# Fitting a helical minibinder to a HAD family hydrolase

This site mixes exposed hydrophobic side chains with acids, bases and open backbone groups, so a binder has to cover greasy surface while compensating the polar groups that it cuts off from water. The target was a HAD family hydrolase from Candidatus Bathyarchaeota archaeon, possibly a single domain of it, and the binder was a 73-residue minibinder.

Target sequence: MSRLSGIKAVLFDLFDTLLLIKDSNISENCLKNIHRFLVSNGVNVSYEDFMRAYSDVRKSLYDRISKRLEEPHFKIRITDTLRRLGYNCNIEAPIVKGATEAYSEEFARHVYSDEEAHHTLRRLRERGYKIGVISNFAIPECAHKLISDYGLKDLLDVTVISAEVNRRKPSPEIYNFALGLLGINAEEAVFVGDTPDIDIRGAKAVGMKTILILRREMEISAEDKPDFVIKRLSDLLNLLCG

Starting binder: MVDEQILKRARKILKQIEKSSDSIEDLKLQIKMVLPLFERYIEKHKESKEDSKEILKKIKEEMKEVVEEFKKK

Computed backbone of the complex, before any changes:
Amino acid sequence: MSRLSGIKAVLFDLFDTLLLIKDSNISENCLKNIHRFLVSNGVNVSYEDFMRAYSDVRKSLYDRISKRLEEPHFKIRITDTLRRLGYNCNIEAPIVKGATEAYSEEFARHVYSDEEAHHTLRRLRERGYKIGVISNFAIPECAHKLISDYGLKDLLDVTVISAEVNRRKPSPEIYNFALGLLGINAEEAVFVGDTPDIDIRGAKAVGMKTILILRREMEISAEDKPDFVIKRLSDLLNLLCG
Amino acid sequence: MVDEQILKRARKILKQIEKSSDSIEDLKLQIKMVLPLFERYIEKHKESKEDSKEILKKIKEEMKEVVEEFKKK
């Protein structure tokens, strides 16, 4: 017997839920790869000056967008960073595209699929569940390529990356957009994620059931308490396929 | 009924993008980002070619309207 009766859809976080990140220094490595690309393409700045400009742009952007949980595309912060360094370019410039690709190439080197992701998603689809992804990520192209490269694309009915809709979890808007595309009411869906104050808080706020996957030791506040906790993706089959 | 739900969500997303955009450059980029999401969704759900073309056409018209309204600001 399923312990989550009335569920028609299972929506997942992407990173640290379906795809895993194996390097805690991934952001630094990605930024170093951008700098290497920029120098190779005639942007003659030190790494220290690049990082100062980048950090200033990130701080300024965060101060502006944090209240509405916005997610501008990564190209915006790179363009602003280059302008702060004295390089007049627009968002569509080849140097901006190349810098974004340099970040994505390095990011992808540190990402791999959870061993149980493909099997678990296949089994849930066999049971008739709709499957979705909602991911907070600034480079949608990178997320979609990773989903495709790891063979998950055909298992997903909908994929919403926050930069595609300029809203990130836990904003109600990104959850409601995904649910609307699936044609599913919030109470008919469960959200599976690894981050309580983002994944669980947001899903609860729109009326979804919630499952936390434990990827690390953590303290869970009462307001972010999930309906269920699992340690591995295949545990979902016990909750949804009984 | 699915068609009406898709259009309703598209309008809401486009309004949110308009309100949060600082420039026409930003707005056009965000519209470019969301369009493939709708294209993928419509394609995935295997509606008739005519229904799919009509839905996408309506979404693109909404996108043009949002850009024109933004220019008036």
């Amino acid at each position: 017997m399923s312990r989550l009766s009335g569920i028609k859809a299972v929506l997942f976080d992407l990173f640290d839920t379906l795809l895993l990140i194996k390097d805690s220094n991934i952001s630094e490595n990605c930024l170093k790869n951008i700098h290497r690309f920029l120098v190779s393409n005639g942007v003659n700045v030190s790494y220290e000056d690049f990082m100062r400009a980048y950090s200033d742009v990130r701080k300024s952007l965060y101060d502006r967008i944090s209240k509405r949980l916005e997610e501008p595309h990564f190209k915006i912060r790179i363009t602003d960073t280059l302008r702060r360094l004295g390089y007049n370019c627009n968002i569509e410039a080849p140097i901006v595209k190349g810098a974004t690709e340099a970040y994505s190439e390095e990011f992808a080197r540190h990402v791999y699929s959870d061993e149980e992701a493909h099997h678990t998603l296949r089994r849930l689809r066999e049971r008739g569940y709709k499957i979705g992804v909602i991911s907070n990520f600034a480079i949608p192209e990178c997320a979609h390529k990773l989903i495709s490269d790891y063979g998950l694309k055909d298992l997903l009915d909908v994929t919403v990356i926050s930069a595609e809709v300029n809203r990130r979890k836990p904003s109600p808007e990104i959850y409601n957009f995904a649910l609307g595309l699936l044609g599913i009411n919030a109470e008919e869906a469960v959200f599976v994620g690894d981050t309580p104050d983002i994944d669980i808080r947001g899903a609860k706020a729109v009326g979804m059931k919630t499952i936390l996957i434990l990827r690390r030791e953590m303290e869970i506040s009462a307001e972010d308490k999930p309906d269920f906790v699992i340690k591995r993706l295949s545990d979902l089959l016990n909750l949804l396929c009984g | 009924m699915v068609d009406e739900q898709i259009l309703k969500r598209a309008r809401k997303i486009l309004k949110q993008i308009e309100k949060s955009s600082d420039s026409i450059e930003d707005l056009k980029l965000q519209i470019k980002m969301v369009l493939p999401l709708f294209e993928r969704y419509i394609e995935k759900h295997k509606e008739s070619k005519e229904d799919s073309k009509e839905i996408l056409k309506k979404i693109k018209e909404e996108m043009k309207e949002v850009v024109e309204e933004f220019k008036k600001k």

All structures were predicted, and every effect on binding was computed from them rather than measured.

## The hydrophobic patch and its polar neighbors

The first mutant was I13V, in the binder's first helix, where the isoleucine lay against target V165 and F177. In the prediction, it looked like neither a better nor a worse binder than the starting design, which was retained.

The binder shifted, bringing V13 against target L181. Binder R9 gained contact with target L181 and G183, while binder D22 lost its salt bridge to target R64 and binder S20 its hydrogen bond to target N166. The gains and losses may have cancelled.

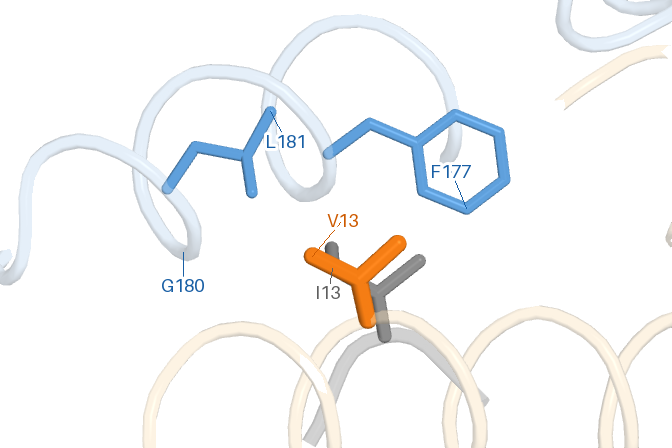
I13V with the old binder laid onto the new pose, showing the old side chain in gray, the new one in orange and target F177, G180 and L181 in blue. Here and below, any dashes link polar atoms that lie close in one sampled model; only those that persist from model to model count as bonds in the text.

R40E reversed a charge on the second helix, where the arginine rested on target H144, hydrogen-bonded to it and formed a salt bridge with target E164. This replacement yielded a looser predicted binder and was dropped.

The mutant could not be placed reliably on the target. Plausibly, an acid facing target E164 turned attraction into repulsion.

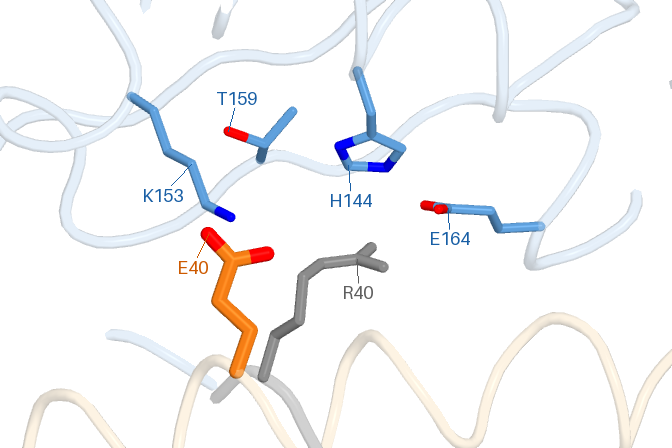
R40E beside target H144, K153, T159 and E164.

R9V replaced a first-helix arginine that leaned on target N176 and F177. Relative to the starting design, it made the binder a far better one in the model, and it was carried forward.

V9 settled against target G180 and L181. Binder Q5 gained a hydrogen bond to the target G180 backbone, although binder L37 and F38 lost touch with target F177. A compact hydrophobic residue probably suited the surface beside a glycine better than a long, charged one.

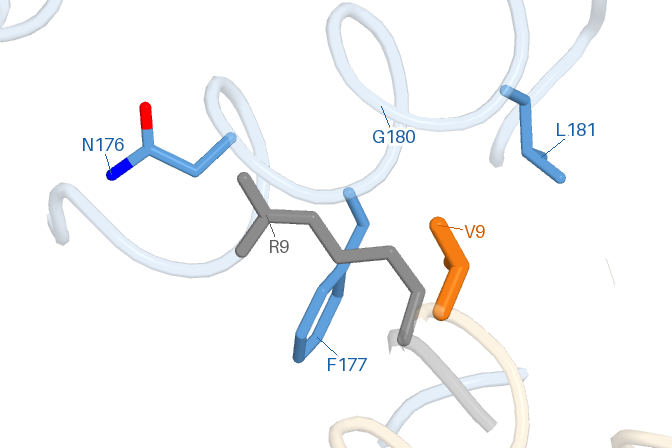
R9V with target N176, F177, G180 and L181.

I13L changed the branching of the side chain that met target V165 and F177. Compared with the best design so far, it was predicted to preserve affinity, and it was not kept. Leucine touched the same residues, suggesting that this spot did not demand isoleucine's exact shape.

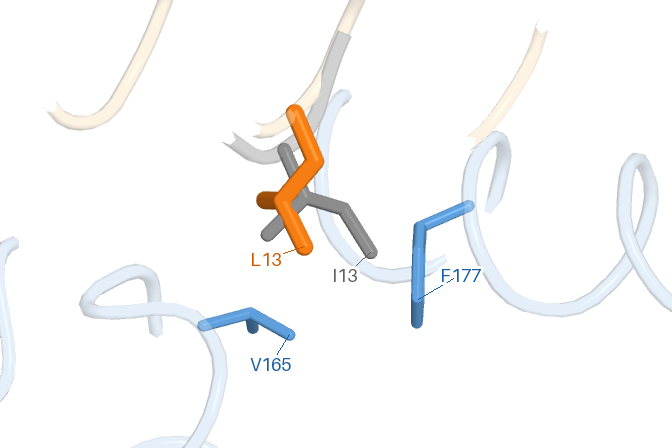
I13L next to target V165 and F177.

## Around the target's N166 loop

S20D put a charge on the first helix, where serine had hydrogen-bonded to target N166. The mutant looked like a better binder than the best design so far in the prediction, so S20D joined R9V.

Aspartate kept that hydrogen bond and added a salt bridge to target R167, while binder Q16 and Q30 gained hydrogen bonds to the nearby target backbone. These additions apparently outweighed having the like charge of target E70 close to D20.

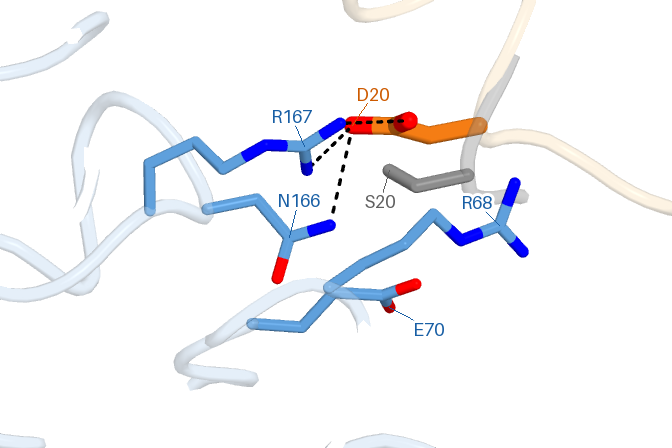
S20D among target R68, E70, N166 and R167.

V34L enlarged a second-helix residue that rested against target E164. Applied to the R9V/S20D binder, it yielded equivalent predicted binding, and valine stayed.

Leucine only grazed target E164, V165 and F177. Binder L37 and F38 regained contact with target F177, but the added bulk itself seemed to find nothing useful to fill.

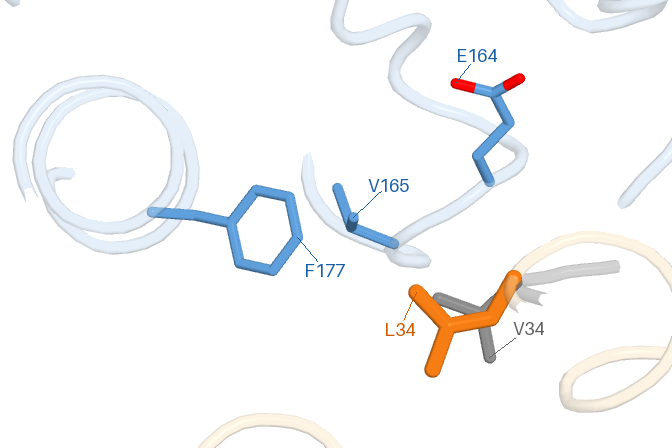
V34L near target E164, V165 and F177.

## The second helix and its flanks

I6Y/Q30R/K44R changed three positions. Binder I6 had brushed target L181, binder Q30 had hydrogen-bonded to the backbone of target A163 and E164, and binder K44 to that of target D154 and L156. Relative to the best design so far, the combination made a poorer predicted binder and was discarded.

Y6 found no lasting contact, and R30 merely skimmed the surface. R44 kept the backbone bonds and paired with target D157, but also sat near positively charged target R125. Losing the glutamine's hydrogen bonds may have mattered, though no replacement was tested separately.

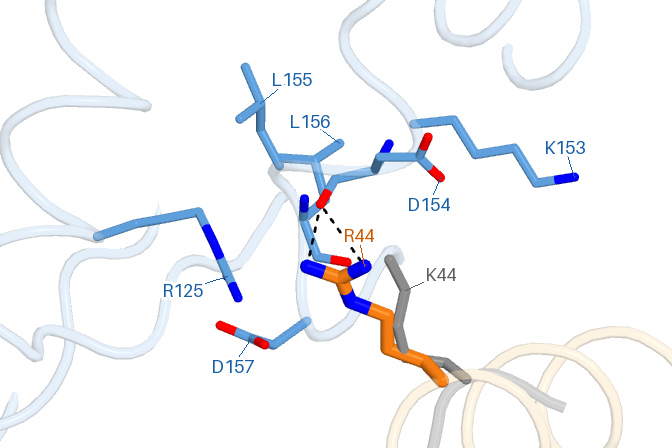
K44R with target R125 and the stretch from K153 to D157.

M33L exchanged a methionine that lay on target H73. It was predicted to leave affinity about level with the best design so far and was not adopted. Leucine still met the histidine, so either hydrophobic side chain seemed able to cover the ring.

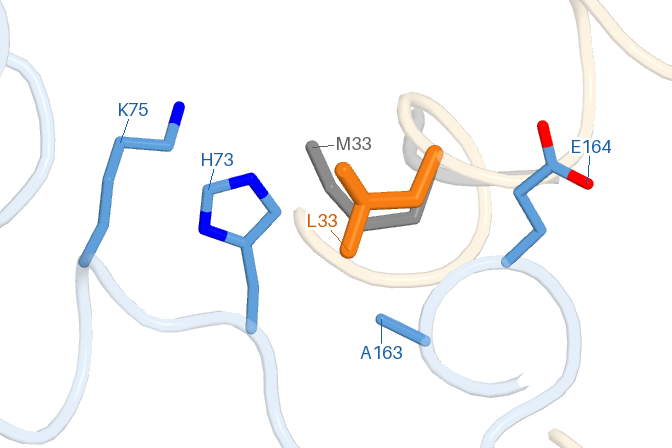
M33L beside target H73, K75, A163 and E164.

R40Y put an aromatic ring in place of the arginine that engaged target H144 and E164. As modelled, the mutant looked like a far worse binder than the best design so far, and arginine stayed.

Tyrosine instead touched target K153 and hydrogen-bonded to the backbone of target K153 and L156. Those bonds apparently could not replace the original pairing. Together with R40E, this suggested that the position needed arginine's charge and reach, since even a neutral substitute fared badly.

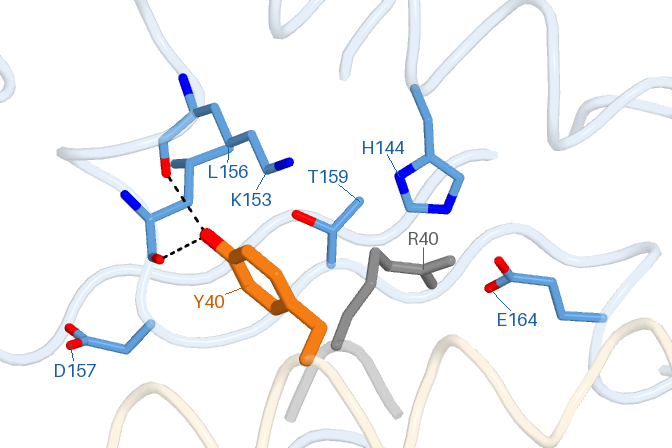
R40Y with target H144, K153, L156 and E164.

L29I altered a leucine that contacted target I76 and I91. It yielded a binder computed to be equivalent to the best design so far, and leucine was retained. Isoleucine held on to target I91 but left I76, which suggested some latitude in how this patch was covered.

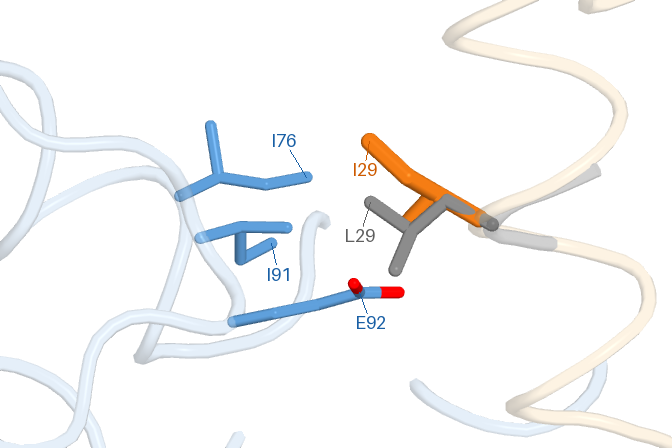
L29I near target I76, I91 and E92.

## Contacts across both helices

Next came Q16K/D20G/V34T. Binder Q16 had hydrogen-bonded to the target V165 backbone and touched target R167 and F177. Binder D20 had engaged target N166 and R167, and binder V34 had rested on target E164. Relative to the best design so far, the set made a far poorer predicted binder and was dropped.

No trustworthy pose emerged, so there were no new contacts to interpret. Glycine removed the acid and tends to destabilize helices, while lysine may have repelled target R167, but the individual effects could not be separated.

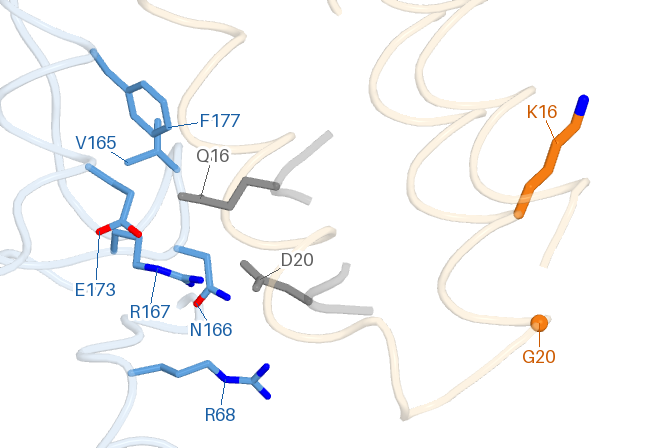
Q16K and D20G, with the mutant laid onto the earlier design's pose, beside target R68, V165, N166, R167, E173 and F177.

L29F/R40E/K44E replaced the leucine on target I76 and I91, the arginine on target H144 and E164, and the lysine bonded to the backbone of target D154 and L156. Compared with the best design so far, it was predicted to reduce affinity sharply, and it was not kept.

F29 lay against target H73 and I91. E40 made only glancing contact with target H144 and K153, and E44 sat near acidic target D154 without the backbone bonds. The charge reversals were the likely problem, consistent with R40E alone, though the phenylalanine's share remained unknown.

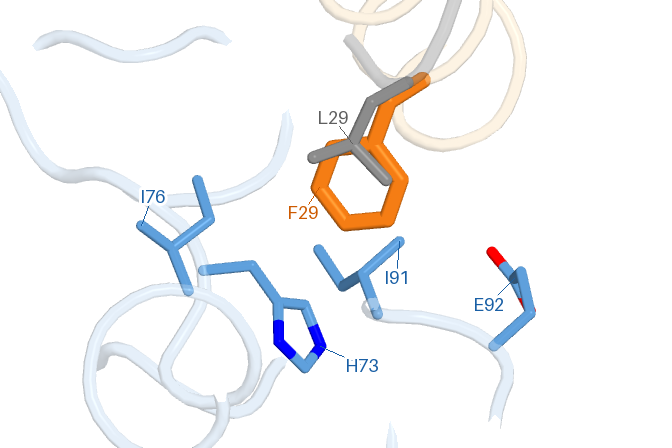
L29F with target H73, I76, I91 and E92.

M33P returned to the methionine covering target H73. This mutant looked like a worse binder than the best design so far in the model, so methionine remained.

Proline touched target E164 instead, and binder Q16 and Q30 lost hydrogen bonds to the target backbone. Because leucine had been tolerated, the likely causes were proline's short reach and its missing backbone NH, which disturbs a helix.

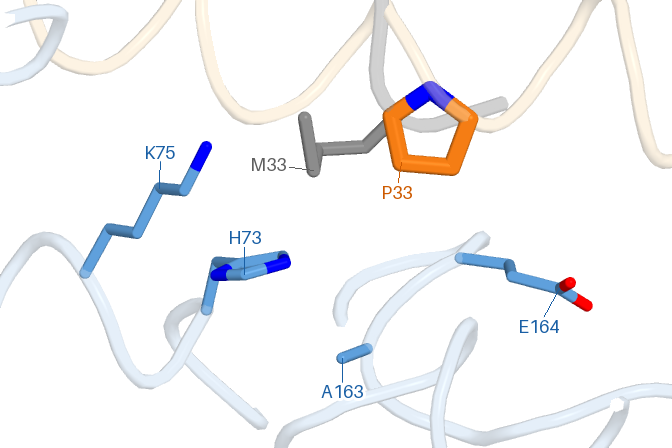
M33P among target H73, K75, A163 and E164.

## Around target F177 and L181

In Q5N/I13F/E47K, the outgoing glutamine had hydrogen-bonded to the target L181 backbone and touched target G183. The isoleucine had met target V165 and F177, and the glutamate, in a binder loop, had no consistent target contact. Together the replacements yielded a tighter predicted binder than the best design so far, and all were carried forward.

N5 kept the backbone bond and nestled against target L181, F13 met the same partners as isoleucine, and K47 still lacked a steady partner. Binder I6 and L37 gained packing against target L181 and F177 respectively, while binder Q16 lost contacts. Fuller coverage of the hydrophobic patch was a plausible reason, but no single replacement could be credited.

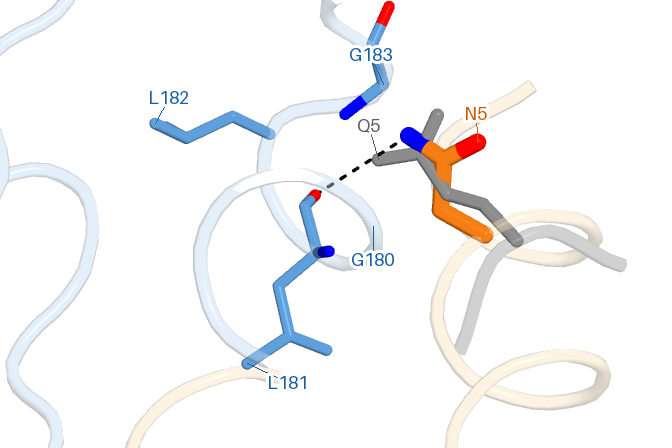
Q5N beside target G180, L181, L182 and G183.

Y41P replaced a second-helix tyrosine that lay against target V158 and L181 and hydrogen-bonded to the latter's backbone. Relative to the best design so far, it made a far poorer predicted binder and was rejected.

Proline held no stable contact, and binder N5 and I6 also lost their hold on target L181. Removal of the ring and hydroxyl, distortion of the helix, or both could have been responsible.

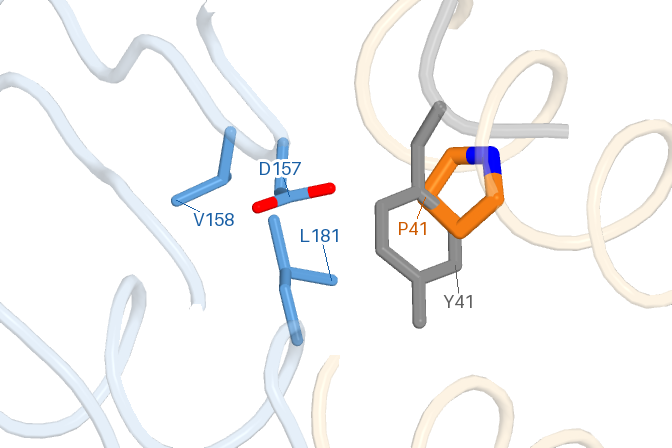
Y41P with target D157, V158 and L181.

## The whole interface

The best design overall was Q5N/R9V/I13F/S20D/E47K, which had a confidently modelled interface and was predicted to bind far better than the start.

Final binder: MVDENILKVARKFLKQIEKDSDSIEDLKLQIKMVLPLFERYIEKHKKSKEDSKEILKKIKEEMKEVVEEFKKK

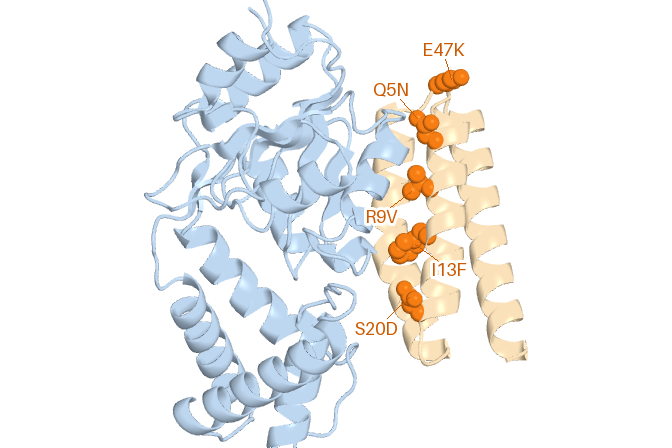
The final complex, with the target in pale blue, the binder in pale orange and side chains that differ from the start as orange spheres.

On the first helix, the predictions favored hydrophobic coverage of target V165, F177, G180 and L181. Valine at binder position 9 gave the largest gain of any lone replacement. Position 13 accepted several hydrophobic shapes, with phenylalanine arriving as part of a favorable combination. Position 20 favored aspartate, which paired with target R68 and R167 in the final model.

On the second helix, they favored keeping binder R40 against target H144 and E164, and binder Y41 against target V158 and L181. Conservative hydrophobic replacements at positions 29, 33 and 34 made little difference. Hydrogen-bond donors at position 44 seemed to suit the target backbone, although that evidence came only from combined mutants. The changes to avoid, by these predictions, were glutamate or tyrosine at position 40, proline at 33 or 41, and combinations that stripped polar contacts from the target's D154 and N166 regions.